Designing a nanobody against a VRR-NUC domain protein

The target is a VRR-NUC domain-containing protein from Phascolarctobacterium faecium: MERTEKDVERYLCKRVKELGGKAYKFVSPGNAGVPDRVIIIPVQTDLGIGLTYFAEVKKPGELPRPLQKVVMRQMAHKGANVFTVATYEDVDDACEDMKKDRRDIEVAVRYAEKRGVL

The starting nanobody, numbered sequentially like the target, is: QVQLQESGGGLVQAGGSLRLSCAASERLDDFSAVGWFRQAPGREREFLAQIRILKNRAYYAESVKDRTTISRDNAKNTVYLEMNNLNADDTGIYFCAAADFPIFRGRGRYDYWGQGTQVTVSS

Predicted complex (target, then binder):
């Protein structure tokens, strides 16, 4: 059986939850081309910060449409973390990337606190 | 149409170093990632390194991470692979590949591939 977009979406939500985060449906009325999901990943620091990602979910073999690519590029240019997943492997790789982002921030903040900069 | 052109291959002595270039026909910011792979005769293509363009973040295969560096020069639309302490097992065809923005495809999934450049390590 071929996996559907909903299968990939469920897997993304599951894997994000395993990281301690949550994937919410993202809707921006009047703004076509925004990604399907906004993902919040907690960062364990005293600063009360987290990581936010915007994910476009596709079924295997599909690519973002031209408008979606333009919008996501504009979002990325403004500093948003954006990505597309179409397979369970894509989701696993994205989750490893988010884990590395979190680890890097936690290390950087701990270092800055030890030096008295924060 | 996206084109990737590898250069810098050729004959290298064992213990030496290589520096490969991958020149892109488009701005690097049009890609999510650029990676380097190699293929020895009769073997499967092997992932070596990837750079995530906007984050400027590098990932390396465990087998080569101690002696390999991937970097980029946005002004030249070029990604580089440097590898030190070469040995005969490093002989093969080296390919660069790029993943289209905003696609996240992991380390083995790329949309565009170069023709490859031969690297031969002699004793």
């Amino acid at each position: 059986m071929e996996r559907t977009e909903k299968d990939v979406e469920r897997y993304l939500c599951k894997r994000v939850k395993e990281l301690g985060g949550k994937a919410y449906k993202f809707v921006s009325p009047g703004n076509a081309g925004v990604p399907d999901r906004v993902i919040i990943i907690p960062v364990q620091t005293d600063l009360g910060i987290g990581l936010t990602y915007f994910a476009e979910v596709k079924k295997p073999g599909e690519l973002p449409r031209p408008l979606q690519k333009v919008v996501m590029r504009q979002m990325a240019h403004k500093g948003a973390n954006v990505f597309t997943v179409a397979t369970y492997e894509d989701v696993d790789d994205a989750c490893e990337d988010m884990k590395k982002d979190r680890r890097d921030i936690e290390v950087a903040v701990r270092y800055a606190e030890k030096r008295g900069v924060l | 149409q996206v084109q990737l052109q590898e250069s810098g291959g050729g004959l290298v002595q064992a213990g030496g170093s290589l520096r490969l270039s991958c020149a892109a026909s488009e701005r690097l910011d049009d890609f999510s990632a650029v990676g380097w792979f190699r293929q020895a005769p009769g073997r499967e293509r092997e992932f070596l390194a990837q750079i995530r363009i906007l984050k400027n973040r590098a990932y390396y295969a465990e087998s080569v991470k101690d002696r390999t560096t991937i970097s980029r020069d946005n002004a030249k639309n070029t990604v580089y692979l440097e590898m030190n302490n070469l040995n005969a097992d490093d002989t093969g065809i080296y390919f660069c590949a790029a993943a289209d923005f905003p696609i996240f495809r992991g380390r083995g999934r790329y949309d565009y591939w170069g023709q490859g450049t031969q690297v031969t390590v002699s004793s």

Every structure and binding outcome here is a computational prediction, not a measurement.

Is binding impaired by leucine in place of the binder's Phe104? This CDR3 residue rests against the target's Phe83, Asp93, Ala94 and Asp97, and makes a backbone hydrogen bond with Thr84. No, predicted binding is preserved. Leucine keeps only the Asp93 and Ala94 contacts, so the aromatic ring seems dispensable. With nothing gained, the starting design remains the parent, the best design so far, on which the next round builds.

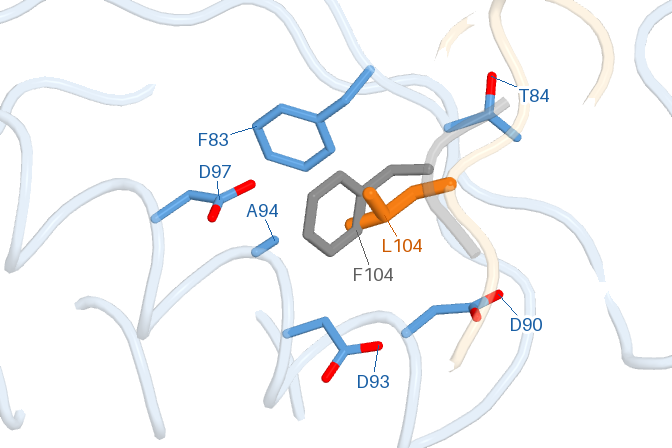
Leucine in place of Phe104 near the target's Phe83, Asp93, Ala94 and Asp97, with the old side chain gray, the new one orange and target residues blue. Each close-up shows one of several predicted models, with close polar atoms joined by dashes; the description keeps to bonds found in a majority of the models.

Is a variant with leucine in place of Gly106 and phenylalanine in place of Tyr110 worth pursuing? Both lie in CDR3, where Gly106 grazes the target's Asp93 and Tyr110 has no lasting contact. Yes, it is predicted to bind better, and it becomes the parent. Leu106 lies against Asp93 and hydrogen-bonds to it through the backbone, while Phe110 makes no lasting contact either. That points toward position 106, though this round cannot separate the changes.

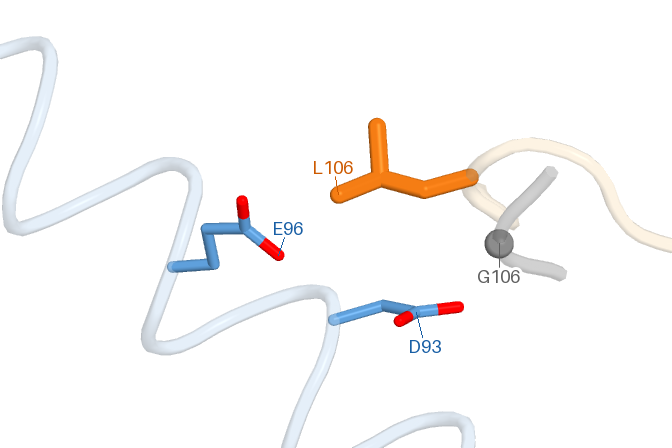
Leucine in place of Gly106, with the target's Asp93 and Glu96.

Would isoleucine in place of Phe104 hurt the binder's grip? In this parent, the ring touches only the target's Asp93 and Asp97. No, the modelled grip improves greatly, and the change is kept. Isoleucine reaches Phe83 and Ala94 as well, although the binder's Asp29 loses a backbone hydrogen bond to the target's Arg73. Since leucine gave no gain in the earlier parent, shape may matter beyond hydrophobicity: isoleucine branches close to the backbone and may fit more snugly between the target's strand and helix.

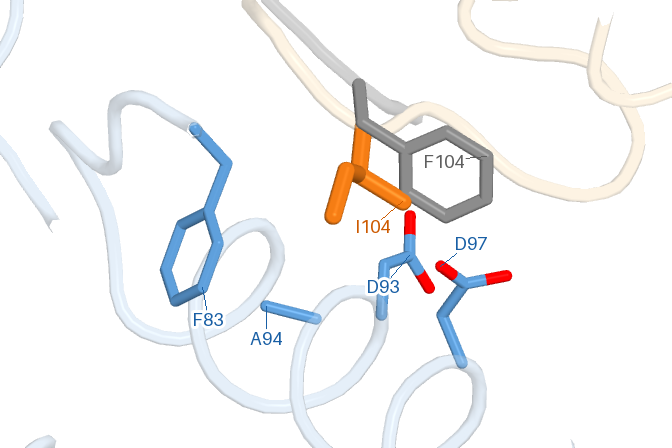
Isoleucine in place of Phe104, with the target's Phe83, Asp93, Ala94 and Asp97.

Does binding suffer with isoleucine in place of Arg109? This CDR3 arginine leans on the target's Glu89 and forms salt bridges with Asp90 and Asp93. Yes, predicted binding falls sharply, and the parent stays. No reliable binding arrangement emerges, so there are no new contacts to read. A short hydrocarbon side chain probably cannot replace a long, positive one among these acidic residues.

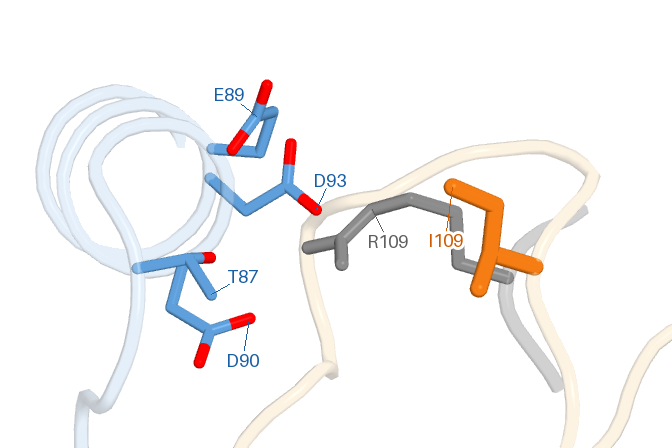
Isoleucine in place of Arg109, overlaid on the parent's pose, with the target's Glu89, Asp90 and Asp93.

Is lysine in place of Phe101 worth pursuing? This CDR3 ring nestles among the target's Met72, Arg73, Ala76 and Val82. No, the variant is expected to bind far worse and is dropped. Its position on the target is too uncertain to interpret. Lysine would likely bring a charge into a largely nonpolar patch, next to an arginine of the same sign.

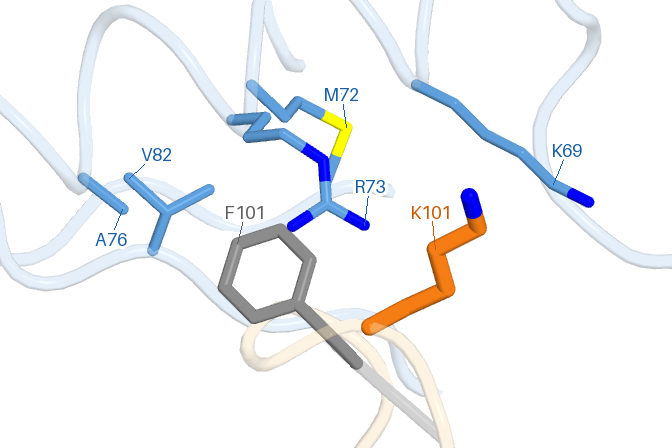
Lysine in place of Phe101, with the target's Met72, Arg73, Ala76 and Val82.

Would histidine in place of Arg109, the partner of the target's Glu89, Asp90 and Asp93, loosen the grip? Yes, the predicted grip is much weaker, so arginine stays. Histidine finds no stable contact, and the binder's Arg107 also loses its salt bridge to the target's Glu96. Histidine is polar but shorter and mostly uncharged, so both replacements at 109 suggest a need for reach and positive charge.

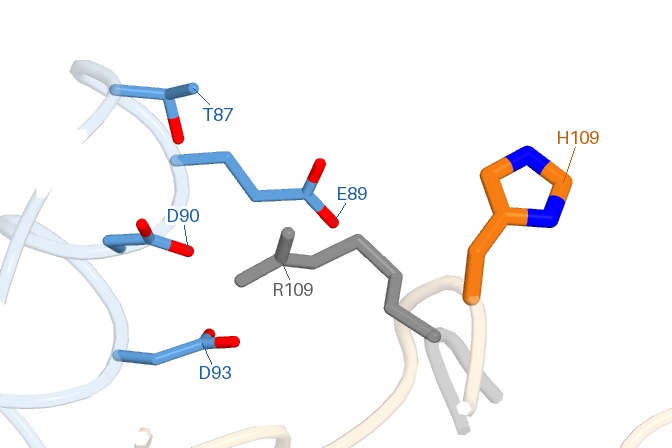
Histidine in place of Arg109, with the target's Glu89, Asp90 and Asp93.

Is binding impaired by putting glycine back in place of Leu106? The leucine now rests on the target's Asp93 and Glu96, with its backbone bonded to Asp93. Yes, computed binding is badly impaired, and leucine is retained. The glycine backbone bonds to Asp90 instead, the binder's Arg57 loses its salt bridge to Asp97, and Phe101 leaves the target's Ala76 and Val82. Made alone, this reversal supports a role for Leu106 itself, perhaps in steadying the loop as well as covering the target's helix.

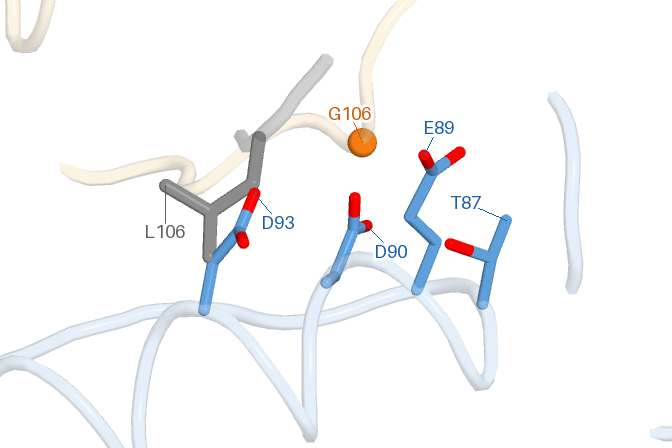
Glycine in place of Leu106, with the parent overlaid on the variant's pose near the target's Asp90 and Asp93.

Is asparagine in place of Tyr59 worth taking further? This CDR2 tyrosine hydrogen-bonds to the target's Asp97. No, it is predicted to bind worse, and the parent stands. Asparagine only brushes Asp97, probably because it is too short, and the binder shifts. Its Asp30 trades a salt bridge with the target's Arg73 for a backbone hydrogen bond, Lys55 loses its packing against Asp101, and Phe101 moves from Met72 to Pro64. A new contact between the binder's Leu54 and the target's Ala76 does not appear to compensate.

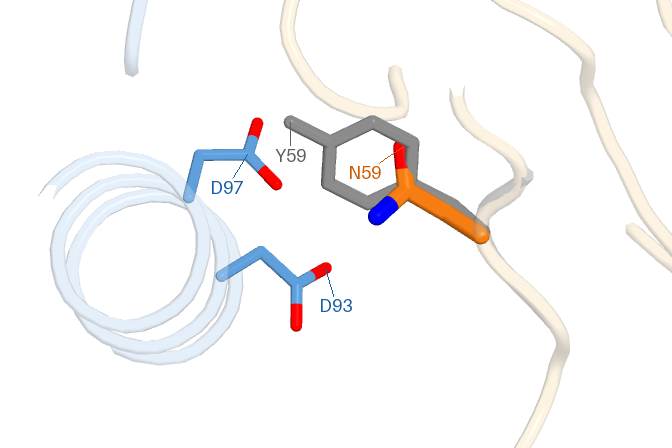
Asparagine in place of Tyr59, with the parent overlaid on the variant's pose near the target's Asp93 and Asp97.

Would serine in place of Ala33, a CDR1 residue with no lasting target contact, hurt the grip? No, it is predicted to improve it, and this variant becomes the parent. Serine makes no lasting contact either, so the contacts do not explain the gain. Its hydroxyl might support the neighboring loops from within the nanobody.

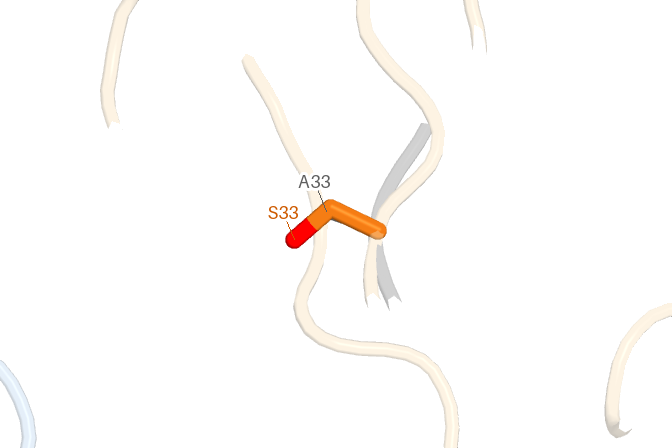
Serine in place of Ala33, with no target residue close enough to draw.

Is binding impaired by tryptophan in place of Asp29 together with glutamine in place of Arg107? Asp29, in CDR1, skims the target's Arg73, while Arg107, in CDR3, forms a salt bridge with Glu96. Yes, predicted binding drops steeply, and neither change is kept. Trp29 makes a backbone hydrogen bond to the target's His77, and the binder's Asp111 gains a salt bridge to Lys69, but Gln107 has no stable partner. The lost charge at 107 is a plausible cause, though tryptophan may contribute.

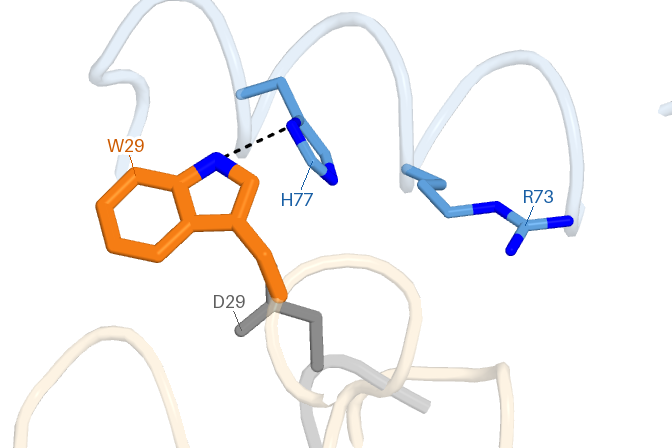
Tryptophan in place of Asp29, with the target's Arg73 and His77.

Is a variant with leucine in place of Ile103 and tyrosine in place of Ile104 worth pursuing? Ile103 lightly touches the target's Leu63, Thr84 and Asp90, and Ile104 sits against Phe83, Asp93, Ala94 and Asp97. No, it binds far worse in the prediction and is set aside. Leu103 settles against Leu63 and Thr84, while Tyr104 hydrogen-bonds to Asp97 but misses Phe83. A ring may fit poorly here, in line with isoleucine's advantage over phenylalanine, but the effect of Leu103 is not separated out.

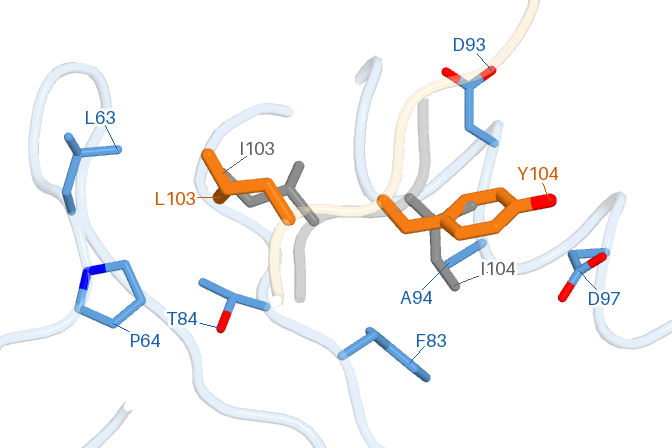
Leucine in place of Ile103 and tyrosine in place of Ile104, with the target's Leu63, Phe83, Thr84 and Asp97.

Would alanine in place of Asp100 and lysine in place of Leu106 hurt the grip? Asp100, in CDR3, forms a salt bridge with the target's Lys69, and Leu106 lies on Asp93 and Glu96. Yes, the modelled grip weakens greatly, so the parent is unchanged. Ala100 has no lasting contact. Lys106 keeps the backbone bond to Asp93 and forms a salt bridge with Asp97, but the binder's Arg57 loses its own bridge to Asp97 and its contact with the target's Lys100. The lysine may simply take over an existing partner, though either change could account for the loss.

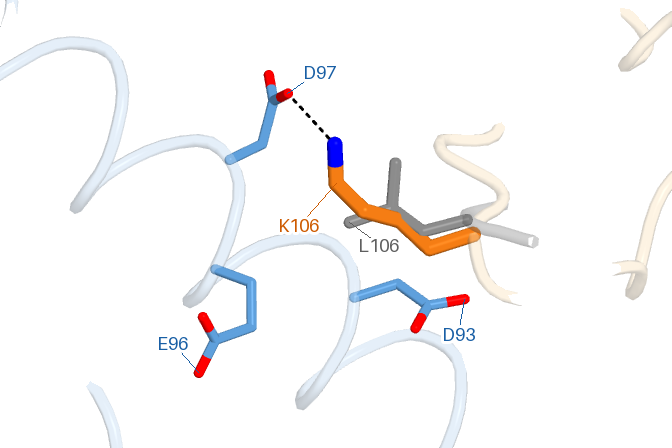
Lysine in place of Leu106, with the target's Asp93, Glu96 and Asp97.

Does methionine in place of Pro102 impair binding? This CDR3 proline touches the target's Pro64 and Met72 and makes a backbone hydrogen bond with Thr84. Yes, predicted binding is weaker, and proline stays. Methionine keeps Met72 and the backbone bond and swaps Pro64 for Val82 and Phe83, but the binder's Asp100 loses its bridge to Lys69. Proline's rigidity may hold this stretch of the loop in position.

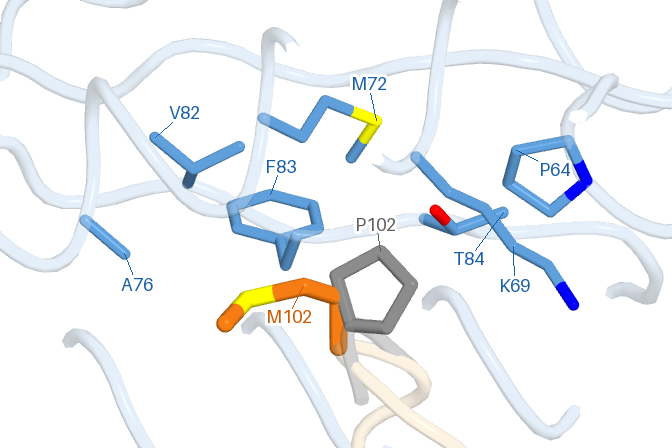
Methionine in place of Pro102, with the target's Pro64, Met72, Val82, Phe83 and Thr84.

Is valine in place of Asp100, the salt-bridge partner of the target's Lys69, worth pursuing? No, it is expected to bind worse and is not kept. Valine makes only glancing contact with Lys69 and cannot pair with its charge. This suggests that the salt bridge matters, and that its loss contributed to the earlier result with alanine.

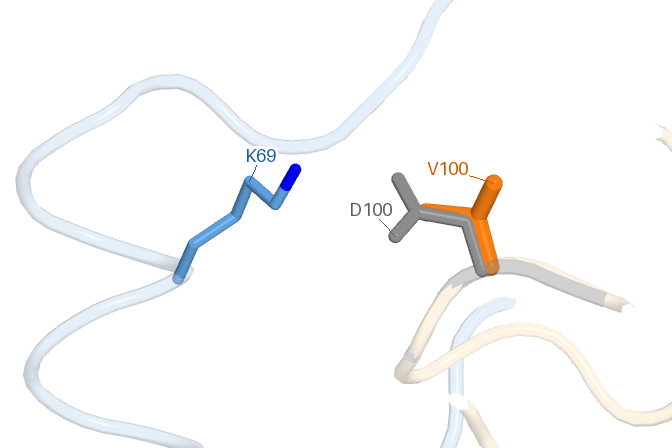
Valine in place of Asp100, with the target's Lys69.

Would tyrosine in place of Asp29, which skims the target's Arg73, hurt the grip? No, predicted binding holds steady, and the parent is retained. Tyrosine touches Arg73 just as lightly. This tolerance of a ring makes Gln107 the likelier cause of the earlier paired loss, although tryptophan is larger and was never tried alone.

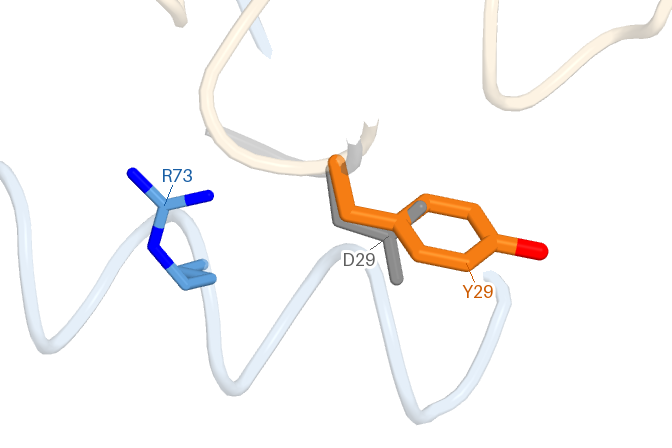
Tyrosine in place of Asp29, with the target's Arg73.

The best design overall carries Ser33, Ile104, Leu106 and Phe110. It is predicted to bind far better than the starting nanobody, with a confidently modelled interface: QVQLQESGGGLVQAGGSLRLSCAASERLDDFSSVGWFRQAPGREREFLAQIRILKNRAYYAESVKDRTTISRDNAKNTVYLEMNNLNADDTGIYFCAAADFPIIRLRGRFDYWGQGTQVTVSS

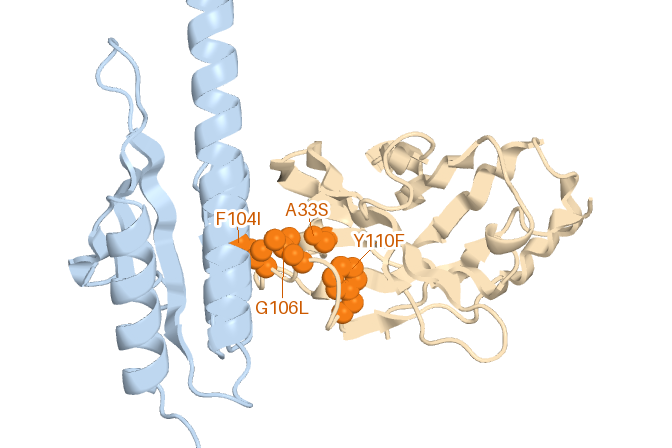
The final complex, with the target pale blue, the binder pale orange and the side chains that differ from the start as orange spheres.

The predictions favor a nonpolar CDR3 core surrounded by matched charges. In that core, the binder's Phe101 covers the target's Met72, Ala76 and Val82, Pro102 holds the backbone against Thr84, Ile104 fits beside Phe83 and Ala94, and Leu106 lies over Asp93 and Glu96.

Along the target's acidic helix, they favor long, positive side chains. The binder's Arg109 pairs with Asp90 and Asp93 and has the clearest support. Arg105 meets Asp90, Arg107 meets Glu96, and Arg52, Lys55 and Arg57 of CDR2 between them cover Asp97, Asp101 and Asp104, though none of these was changed alone. Tyr59 supplies a long hydrogen-bond donor to Asp97. The target's basic helix calls for acids, with the binder's Asp100 facing Lys69 and Asp30 facing Arg73. Serine is favored at binder position 33 for reasons the contacts do not reveal, and position 29 accepts aspartate or tyrosine.

The changes to avoid in the binder, according to the predictions, are a charge at 101, a flexible replacement for proline at 102, a ring at 104, glycine at 106, a shorter side chain at 59, and loss of charge at 100 or 109.